# Substitutions in a nanobody designed against a Sel1 repeat protein

The target was a Sel1 repeat family protein from Gammaproteobacteria.

Target sequence, possibly a single domain: MIFKTLRYSVLLGLLISGQTFASTVFEDTLQEAKNGNPQAQSKLGNMYAEGRGTEQNNVKAFIWMSAAKANGDTASEHSLNTLRKRMSLKEVIDGQAKAAKCIGSHYQRCK

Starting nanobody, with both chains numbered sequentially: EVQLVESGGGLVQAGGSLRLSCAASGFTISDNILYWYRQAPGKEREWVAAISDDGETEYADSVKGRFTISRDNSKNTVYLQMNSLKPEDTAVYYCNVWPFSSIEPGGGYWGQGTQVTVSS

Backbone model:
């Protein structure tokens, strides 16, 4: 009885520790964007712009759309133009600085 | 081809004034956001001021009330009026544009810079 309880506790611990957690569409898109996928970077930018799967954030949208454009995504120039119409100058300044850091760190510092 | 050429730097005593100019060619500034940055020896380049296509302006806290950015679209030129200069303002000053059509990583086009040295 005690031996079965101990094995069951260890098996529960191993199952919990070894079990993969389901990721969200946002988390999957973020990981692919950090890996340099330009379509994922564009999608992530749109998710931030619209607040889909994450809190709406114009600056983060700007960062990831800028990364996608720099990576050759042809749609991102239009997306950036649309986004900038809704951004204050302060948001654009912040977004530009952070986009430069994001791109220069190979998408690892994009906060 | 886009070019930005800064001028107007020099040596000035603390409390003095300088006016920097940035002449643009290869594009019209009227539809663009224009920036001034500076880089002091041994420090990272830092943002100083910006002016939008609509004439909205923003300044770094360290220069508010002392520096004024302006634009003259007819001369395709952006300016930085620097008053009440301090030794801490000593740096190379760069103008920058980030046009929507730019594909360059890191935020568009840069000039070569102009040196500002403020002596105490």
């Amino acid at each position: 009885m005690i031996f079965k309880t101990l094995r069951y506790s260890v098996l529960l611990g191993l199952l919990i520790s070894g079990q993969t957690f389901a990721s969200t569409v946002f988390e999957d898109t973020l990981q692919e964007a950090k890996n340099g996928n330009p379509q994922a970077q564009s999608k992530l930018g749109n998710m931030y712009a619209e607040g889909r799967g994450t809190e709406q954030n114009n600056v983060k949208a700007f960062i990831w759309m800028s990364a996608a454009k720099a990576n050759g995504d042809t749609a991102s120039e239009h997306s950036l133009n649309t986004l900038r119409k809704r951004m204050s100058l302060k948001e654009v300044i912040d977004g530009q600085a952070k986009a430069a850091k994001c791109i220069g760190s190979h998408y690892q510092r994009c906060k | 081809e886009v070019q930005l050429v800064e001028s107007g730097g020099g040596l000035v005593q603390a409390g003095g004034s300088l006016r920097l100019s940035c002449a643009a060619s290869g594009f019209t500034i009227s539809d663009n956001i224009l920036y001034w940055y500076r880089q002091a020896p041994g420090k990272e380049r830092e943002w100083v001021a910006a002016i939008s296509d609509d004439g909205e302006t923003e300044y770094a806290d360290s220069v508010k009330g002392r520096f004024t950015i302006s634009r003259d679209n007819s001369k395709n030129t952006v300016y930085l009026q620097m008053n009440s200069l301090k030794p801490e303002d000593t740096a190379v000053y760069y103008c920058n544009v980030w046009p929507f059509s730019s594909i360059e990583p890191g935020g568009g086009y840069w000039g070569q810079g102009t040196q500002v040295t403020v002596s105490s």

All structures and outcomes described here were computed predictions, and none was tested experimentally.

## Round 1: Ile33Tyr, Glu56Ile and Glu58Trp

Ile33Tyr in CDR1 was examined with Glu56Ile and Glu58Trp in CDR2. Predicted binding was greatly diminished. All three original residues had contacted target Leu89, but the variant could not be placed reliably. The larger rings may have crowded this surface, and the starting design remained the incumbent.

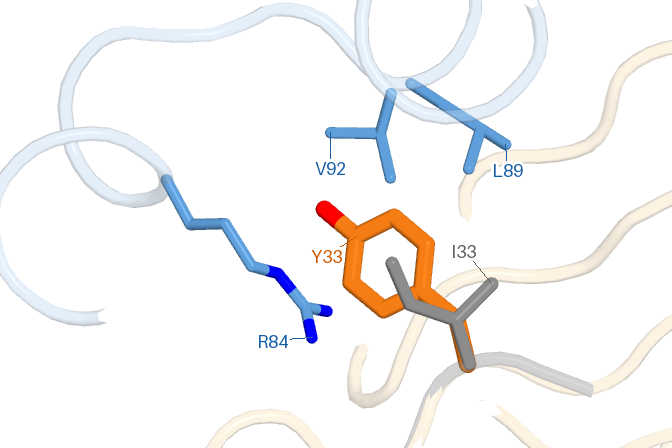
Ile33Tyr overlaid on the earlier pose near Arg84, Leu89 and Val92, with the old side chain gray, the new orange and target residues blue. These views use one predicted model apiece and draw its polar contacts as dashes; the text follows the consensus of the predictions, so the two can differ.

## Round 2: Gly106Leu

Gly106Leu, in CDR3, probably left the binder binding about as tightly, according to the prediction. Glycine had grazed target Ala100, whereas leucine rested against target Ile103. This added hydrophobic contact brought no evident benefit, and the incumbent stayed.

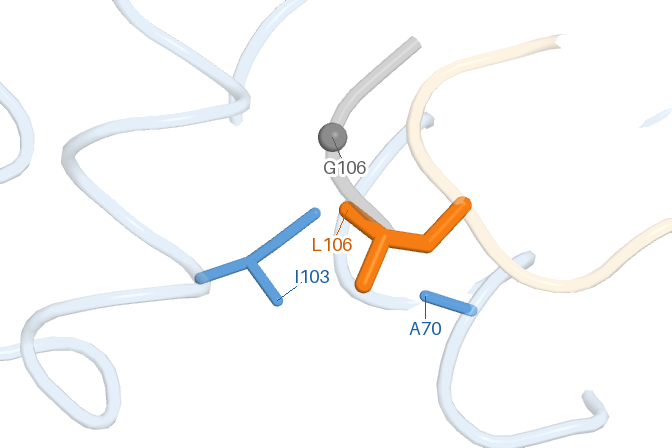
Gly106Leu near target Ala70 and Ile103, with the old binder overlaid on the new pose.

## Round 3: Asp53Glu

What Asp53Glu did in CDR2, basically, was boost predicted binding. Aspartate had lacked a stable contact, but glutamate formed a salt bridge with target Arg84, presumably because its extra methylene brought the carboxylate within reach. The variant became the incumbent.

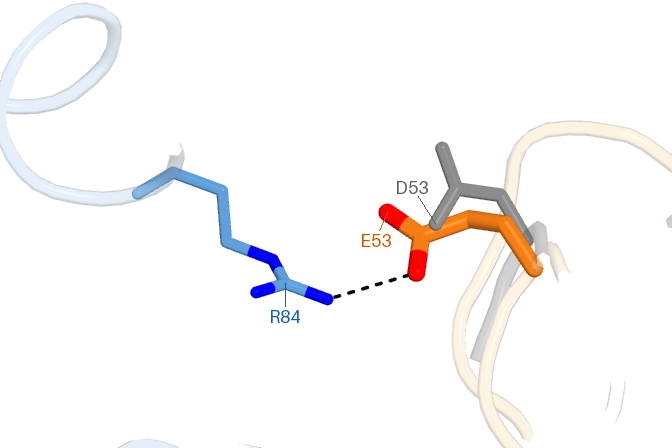
Asp53Glu beside target Arg84.

## Round 4: Trp98Tyr and Ile103Ser

Had Trp98Tyr and Ile103Ser been adopted in CDR3, the target was expected to be held about equally tightly. Position 98 exchanged packing on target Gln96 for Phe62, while binder position 103 moved its faint contact from target Lys69 to Ala70. The incumbent was retained.

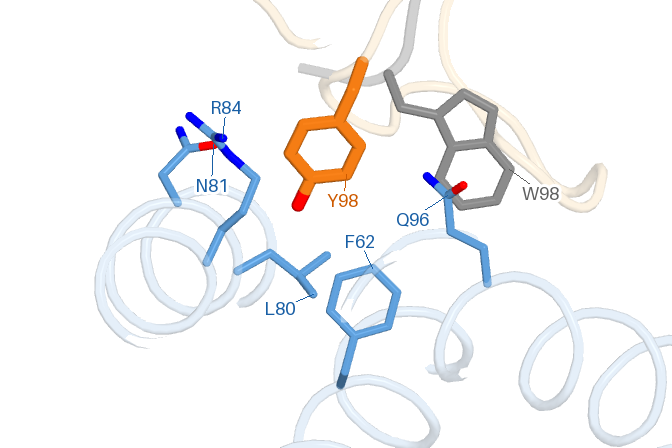
Trp98Tyr near target Phe62 and Gln96, with the old binder overlaid on the new pose.

## Round 5: Trp98Tyr and Glu104Gly

With Trp98Tyr and Glu104Gly in CDR3, the binder's modelled hold tightened. Tyrosine kept the contact with target Gln96, added Phe62 and hydrogen-bonded to Ser66. Gly104 brushed target Ala70, where glutamate had made no lasting contact, and binder Asn96 gained a hydrogen bond to target Gln96. Glycine may have eased the loop's fit, although neither substitution was isolated. Both were carried forward.

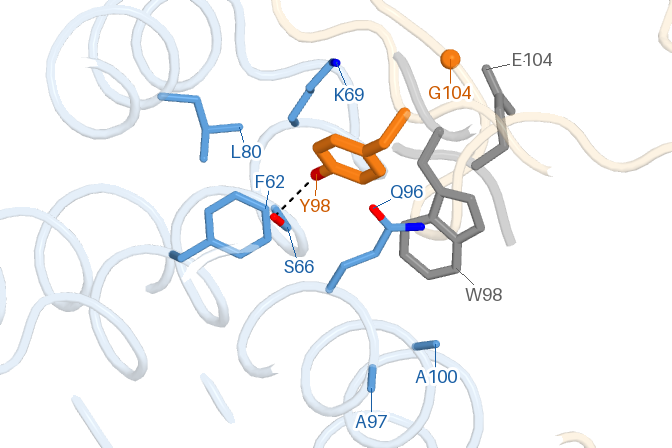
Trp98Tyr and Glu104Gly with target Phe62, Ser66 and Gln96.

## Round 6: Pro99Leu, Phe100Trp and Gly106Leu

Pro99Leu, Phe100Trp and Gly106Leu were examined together in CDR3. Predicted binding was essentially unaffected. Leu99 preserved the backbone hydrogen bond to target Lys69, Trp100 added contacts with target Val92 and Lys69, and Leu106 packed against target Ile103. Binder Tyr98, however, lost Phe62 and Ser66, possibly offsetting these gains. The incumbent stood.

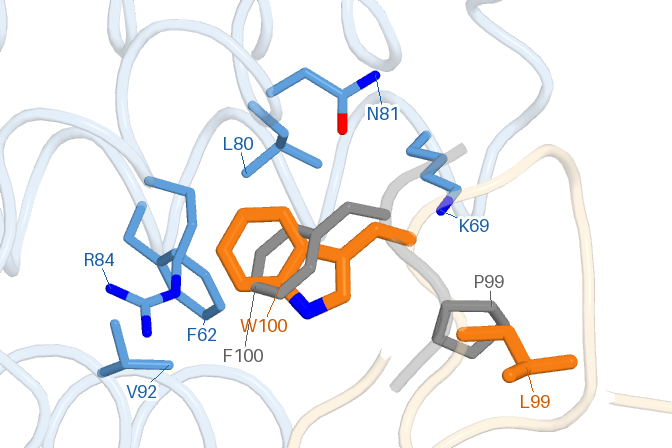
Phe100Trp and Pro99Leu with target Phe62, Lys69, Leu80, Arg84 and Val92.

## Round 7: Glu56Ile

Glu56Ile, in CDR2, probably left the binder binding less tightly, as modelled, and was discarded. Both side chains lay against target Leu89, while binder Ile33 lost target Val92. The contacts did not clearly explain the decline, but a hydrophobic neighbour was evidently insufficient reason to replace glutamate.

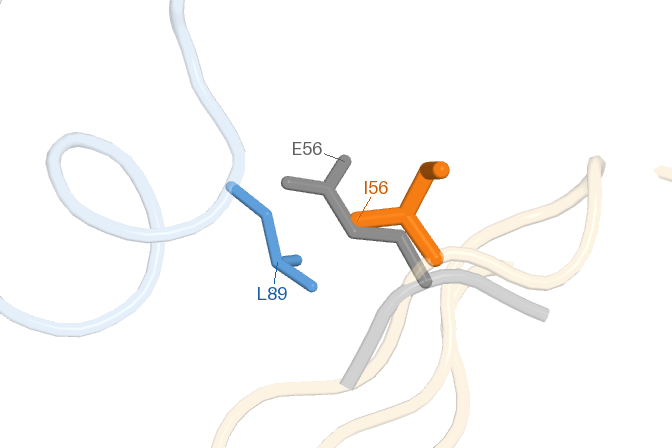
Glu56Ile beside target Leu89.

## Round 8: Tyr98Gly

Basically, Tyr98Gly in CDR3 left predicted binding as it was. Glycine gave up target Phe62 and Ser66 and only skimmed Gln96, while binder Ser101 gained a backbone hydrogen bond to target Lys69. The ring thus appeared dispensable, perhaps because the loop compensated. The incumbent kept its tyrosine.

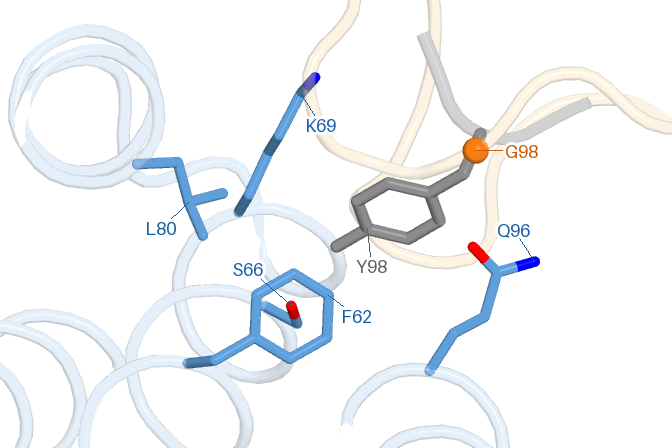
Tyr98Gly with target Phe62, Ser66 and Gln96.

## Round 9: Ala50Ser and Ser101Thr

Had Ala50Ser in CDR2 and Ser101Thr in CDR3 been adopted, the target would have been held more weakly, by prediction. Ser50 added target Leu89 to alanine's contact with Ile93, and position 101 remained marginal, trading target Glu77 for Asn81. A hydroxyl between hydrophobic residues may have been costly, though the substitutions were not separated. Neither was kept.

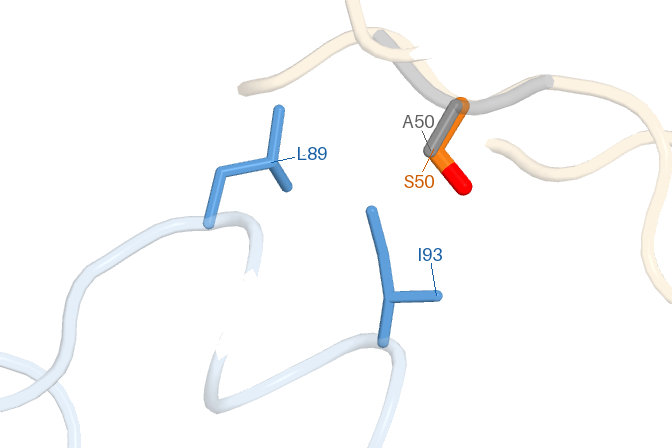
Ala50Ser against target Leu89 and Ile93.

## Round 10: Ser101Lys

With Ser101Lys in CDR3, the computed hold was little changed. Serine's light contacts with target Lys69 and Glu77 gave way to a backbone hydrogen bond with Asn81. The new charge formed no salt bridge with Glu77, and the incumbent remained.

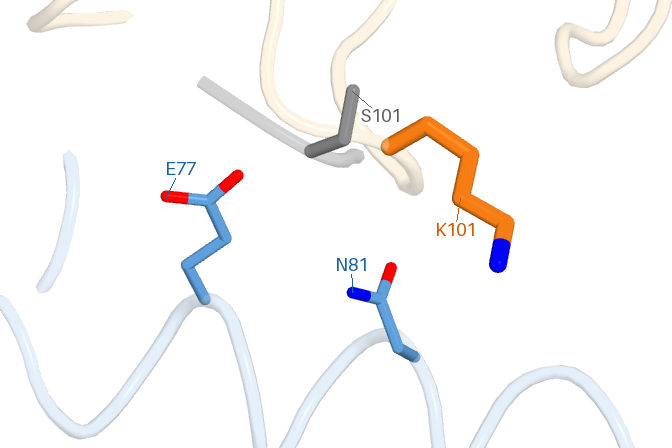
Ser101Lys near target Glu77 and Asn81.

## Round 11: Ile33Val, Leu34Met and Phe100Trp

Ile33Val and Leu34Met in CDR1 were examined with Phe100Trp in CDR3. Predicted binding was enhanced, and this variant became the incumbent. Val33 retained target Leu89 but relinquished Arg84 and Val92, while position 34 stayed off the interface. Trp100, like phenylalanine, nestled against target Phe62, Leu80 and Arg84, and binder Tyr98 lost Phe62 and Ser66. The larger ring may have filled its site better, but the contacts did not establish the cause.

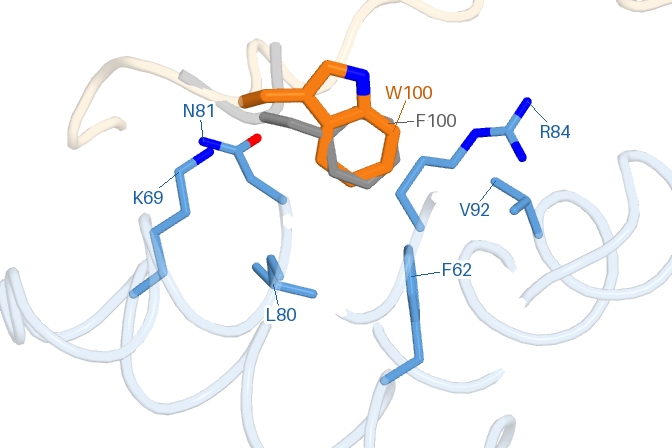
Phe100Trp among target Phe62, Leu80 and Arg84.

## Round 12: Ser52Lys

Ser52Lys, in CDR2, probably left the binder binding less tightly, judging by the prediction. Lysine still contacted target Leu89 and added hydrogen bonds to the backbone of Arg84 and Met87. However, binder Val33, Tyr35 and Pro99 lost target Leu89, Ile93 and Lys69, respectively, suggesting that the long side chain disturbed the surrounding fit. Serine was retained.

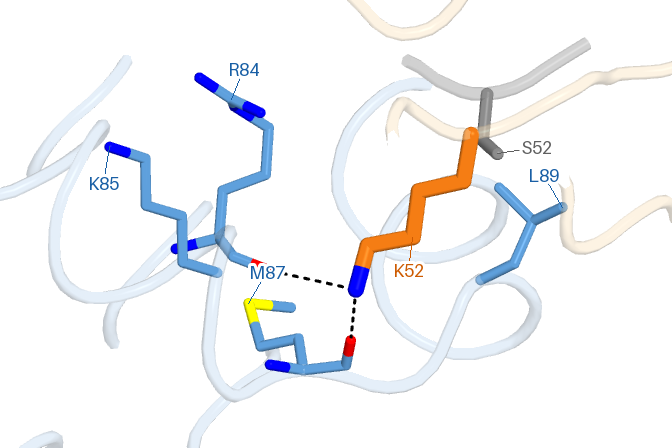
Ser52Lys with target Arg84, Met87 and Leu89.

## Round 13: Pro99Leu and Ile103Arg

What Pro99Leu and Ile103Arg did in CDR3, basically, was leave expected binding where it stood. Position 99 lost its backbone hydrogen bond to target Lys69, and position 103 exchanged packing on target Gly72 for glancing contacts with Lys69 and Glu77. Neither original contact seemed essential, and the incumbent stayed.

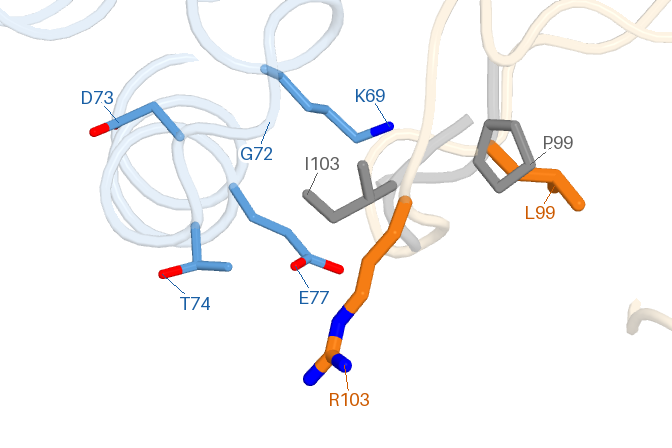
Ile103Arg and Pro99Leu near target Lys69, Gly72 and Glu77.

## Round 14: Val33Ala, Tyr98His and Trp100Lys

Had Val33Ala in CDR1 been adopted with Tyr98His and Trp100Lys in CDR3, the predicted hold would have been far weaker. The binder shifted, and Ala33 scarcely reached target Leu89. His98 gained contacts, but Lys100 abandoned target Phe62 and Leu80 and lay near the like-charged Arg84, which lost its salt bridge to binder Glu53. Repulsion and poorer packing plausibly contributed, and the set was rejected.

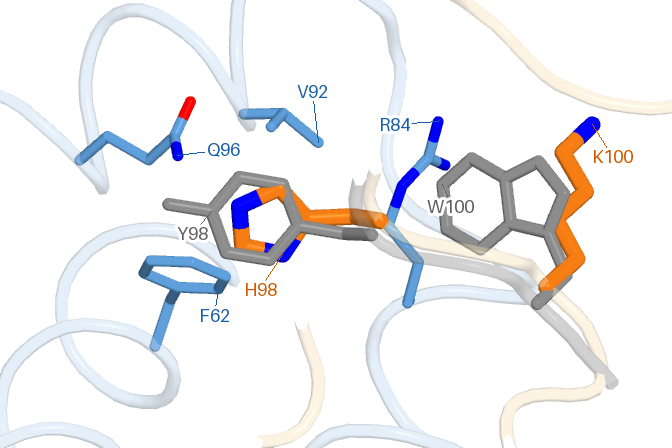
Trp100Lys and Tyr98His near target Phe62, Arg84 and Gln96, with the old binder overlaid on the new pose.

## Round 15: Glu58Trp, Ser101Tyr and Ser102Ala

With Glu58Trp in CDR2 and Ser101Tyr and Ser102Ala in CDR3, the modelled hold loosened sharply. In a shifted pose, position 58 kept target Leu89 but lost Lys90 and Ile93. Tyr101 engaged target Lys69, Glu77 and Leu80, while position 102 lost its backbone hydrogen bond to Lys69. As in round 1, Trp58 was suspect but not isolated. The incumbent stood.

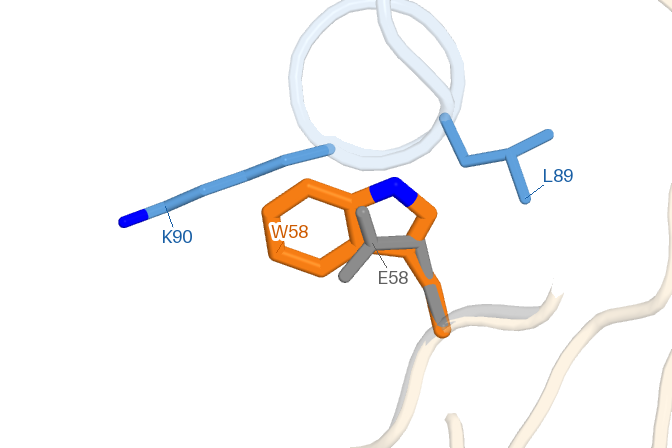
Glu58Trp near target Leu89 and Lys90, with the old binder overlaid on the new pose.

## Round 16: Glu53Ile, Tyr98Leu and Pro105Thr

Glu53Ile in CDR2 was examined with Tyr98Leu and Pro105Thr in CDR3. Predicted binding was diminished, so none was kept. Isoleucine could not form the salt bridge with target Arg84, a likely cause given round 3. Leu98 preserved packing on target Gln96 and position 105 remained uninvolved, although CDR3 contacts with target Lys69 rearranged.

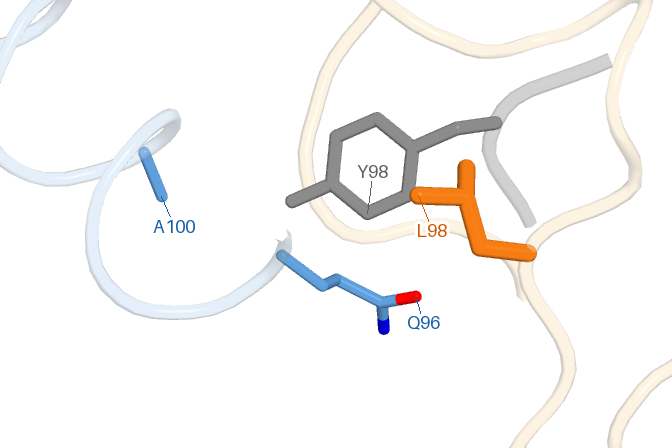
Tyr98Leu near target Gln96 and Ala100.

## Round 17: Tyr98His and Trp100Arg

Tyr98His and Trp100Arg, in CDR3, probably left predicted binding about as tight. His98 added a hydrogen bond to target Gln96, while Arg100 left target Phe62, Leu80 and Arg84 to hydrogen-bond with Asn81. These polar contacts may have replaced the aromatic packing, so a positive charge here was not always harmful. The incumbent remained.

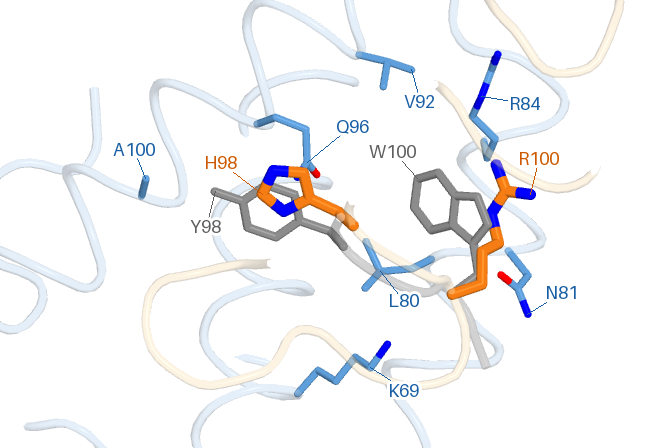
Trp100Arg and Tyr98His with target Asn81, Arg84 and Gln96.

## The final design and the target's preferences

The best design was that of round 11, carrying Ile33Val, Leu34Met, Asp53Glu, Trp98Tyr, Phe100Trp and Glu104Gly. It was predicted to bind far better than the start, with moderate confidence in its interface.

Final sequence: EVQLVESGGGLVQAGGSLRLSCAASGFTISDNVMYWYRQAPGKEREWVAAISEDGETEYADSVKGRFTISRDNSKNTVYLQMNSLKPEDTAVYYCNVYPWSSIGPGGGYWGQGTQVTVSS

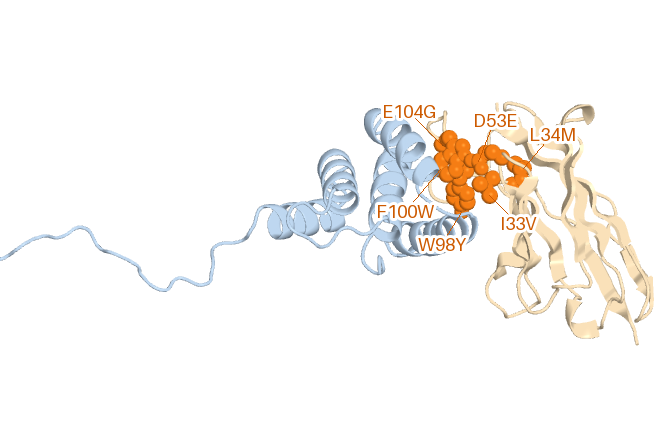
The final complex, with the target pale blue, the binder pale orange and substituted side chains as orange spheres.

The predictions favored covering the target's helical Leu89 and Ile93 with compact residues at binder positions 33, 50 and 52, supported by Tyr35, framework Trp47, Glu56 and Glu58. They also favored glutamate at position 53, long enough to pair with target Arg84. In CDR3, the best design placed tryptophan at position 100 against target Phe62, Leu80 and Arg84, with backbone hydrogen bonds from positions 99 and 102 to target Lys69. Position 98, facing target Gln96, tolerated varied side chains.

The predictions argued against lysine at position 52 and isoleucine at 56. Less certainly, because they appeared only in combinations, they disfavored serine at 50, isoleucine at 53, tryptophan at 58 and lysine at 100.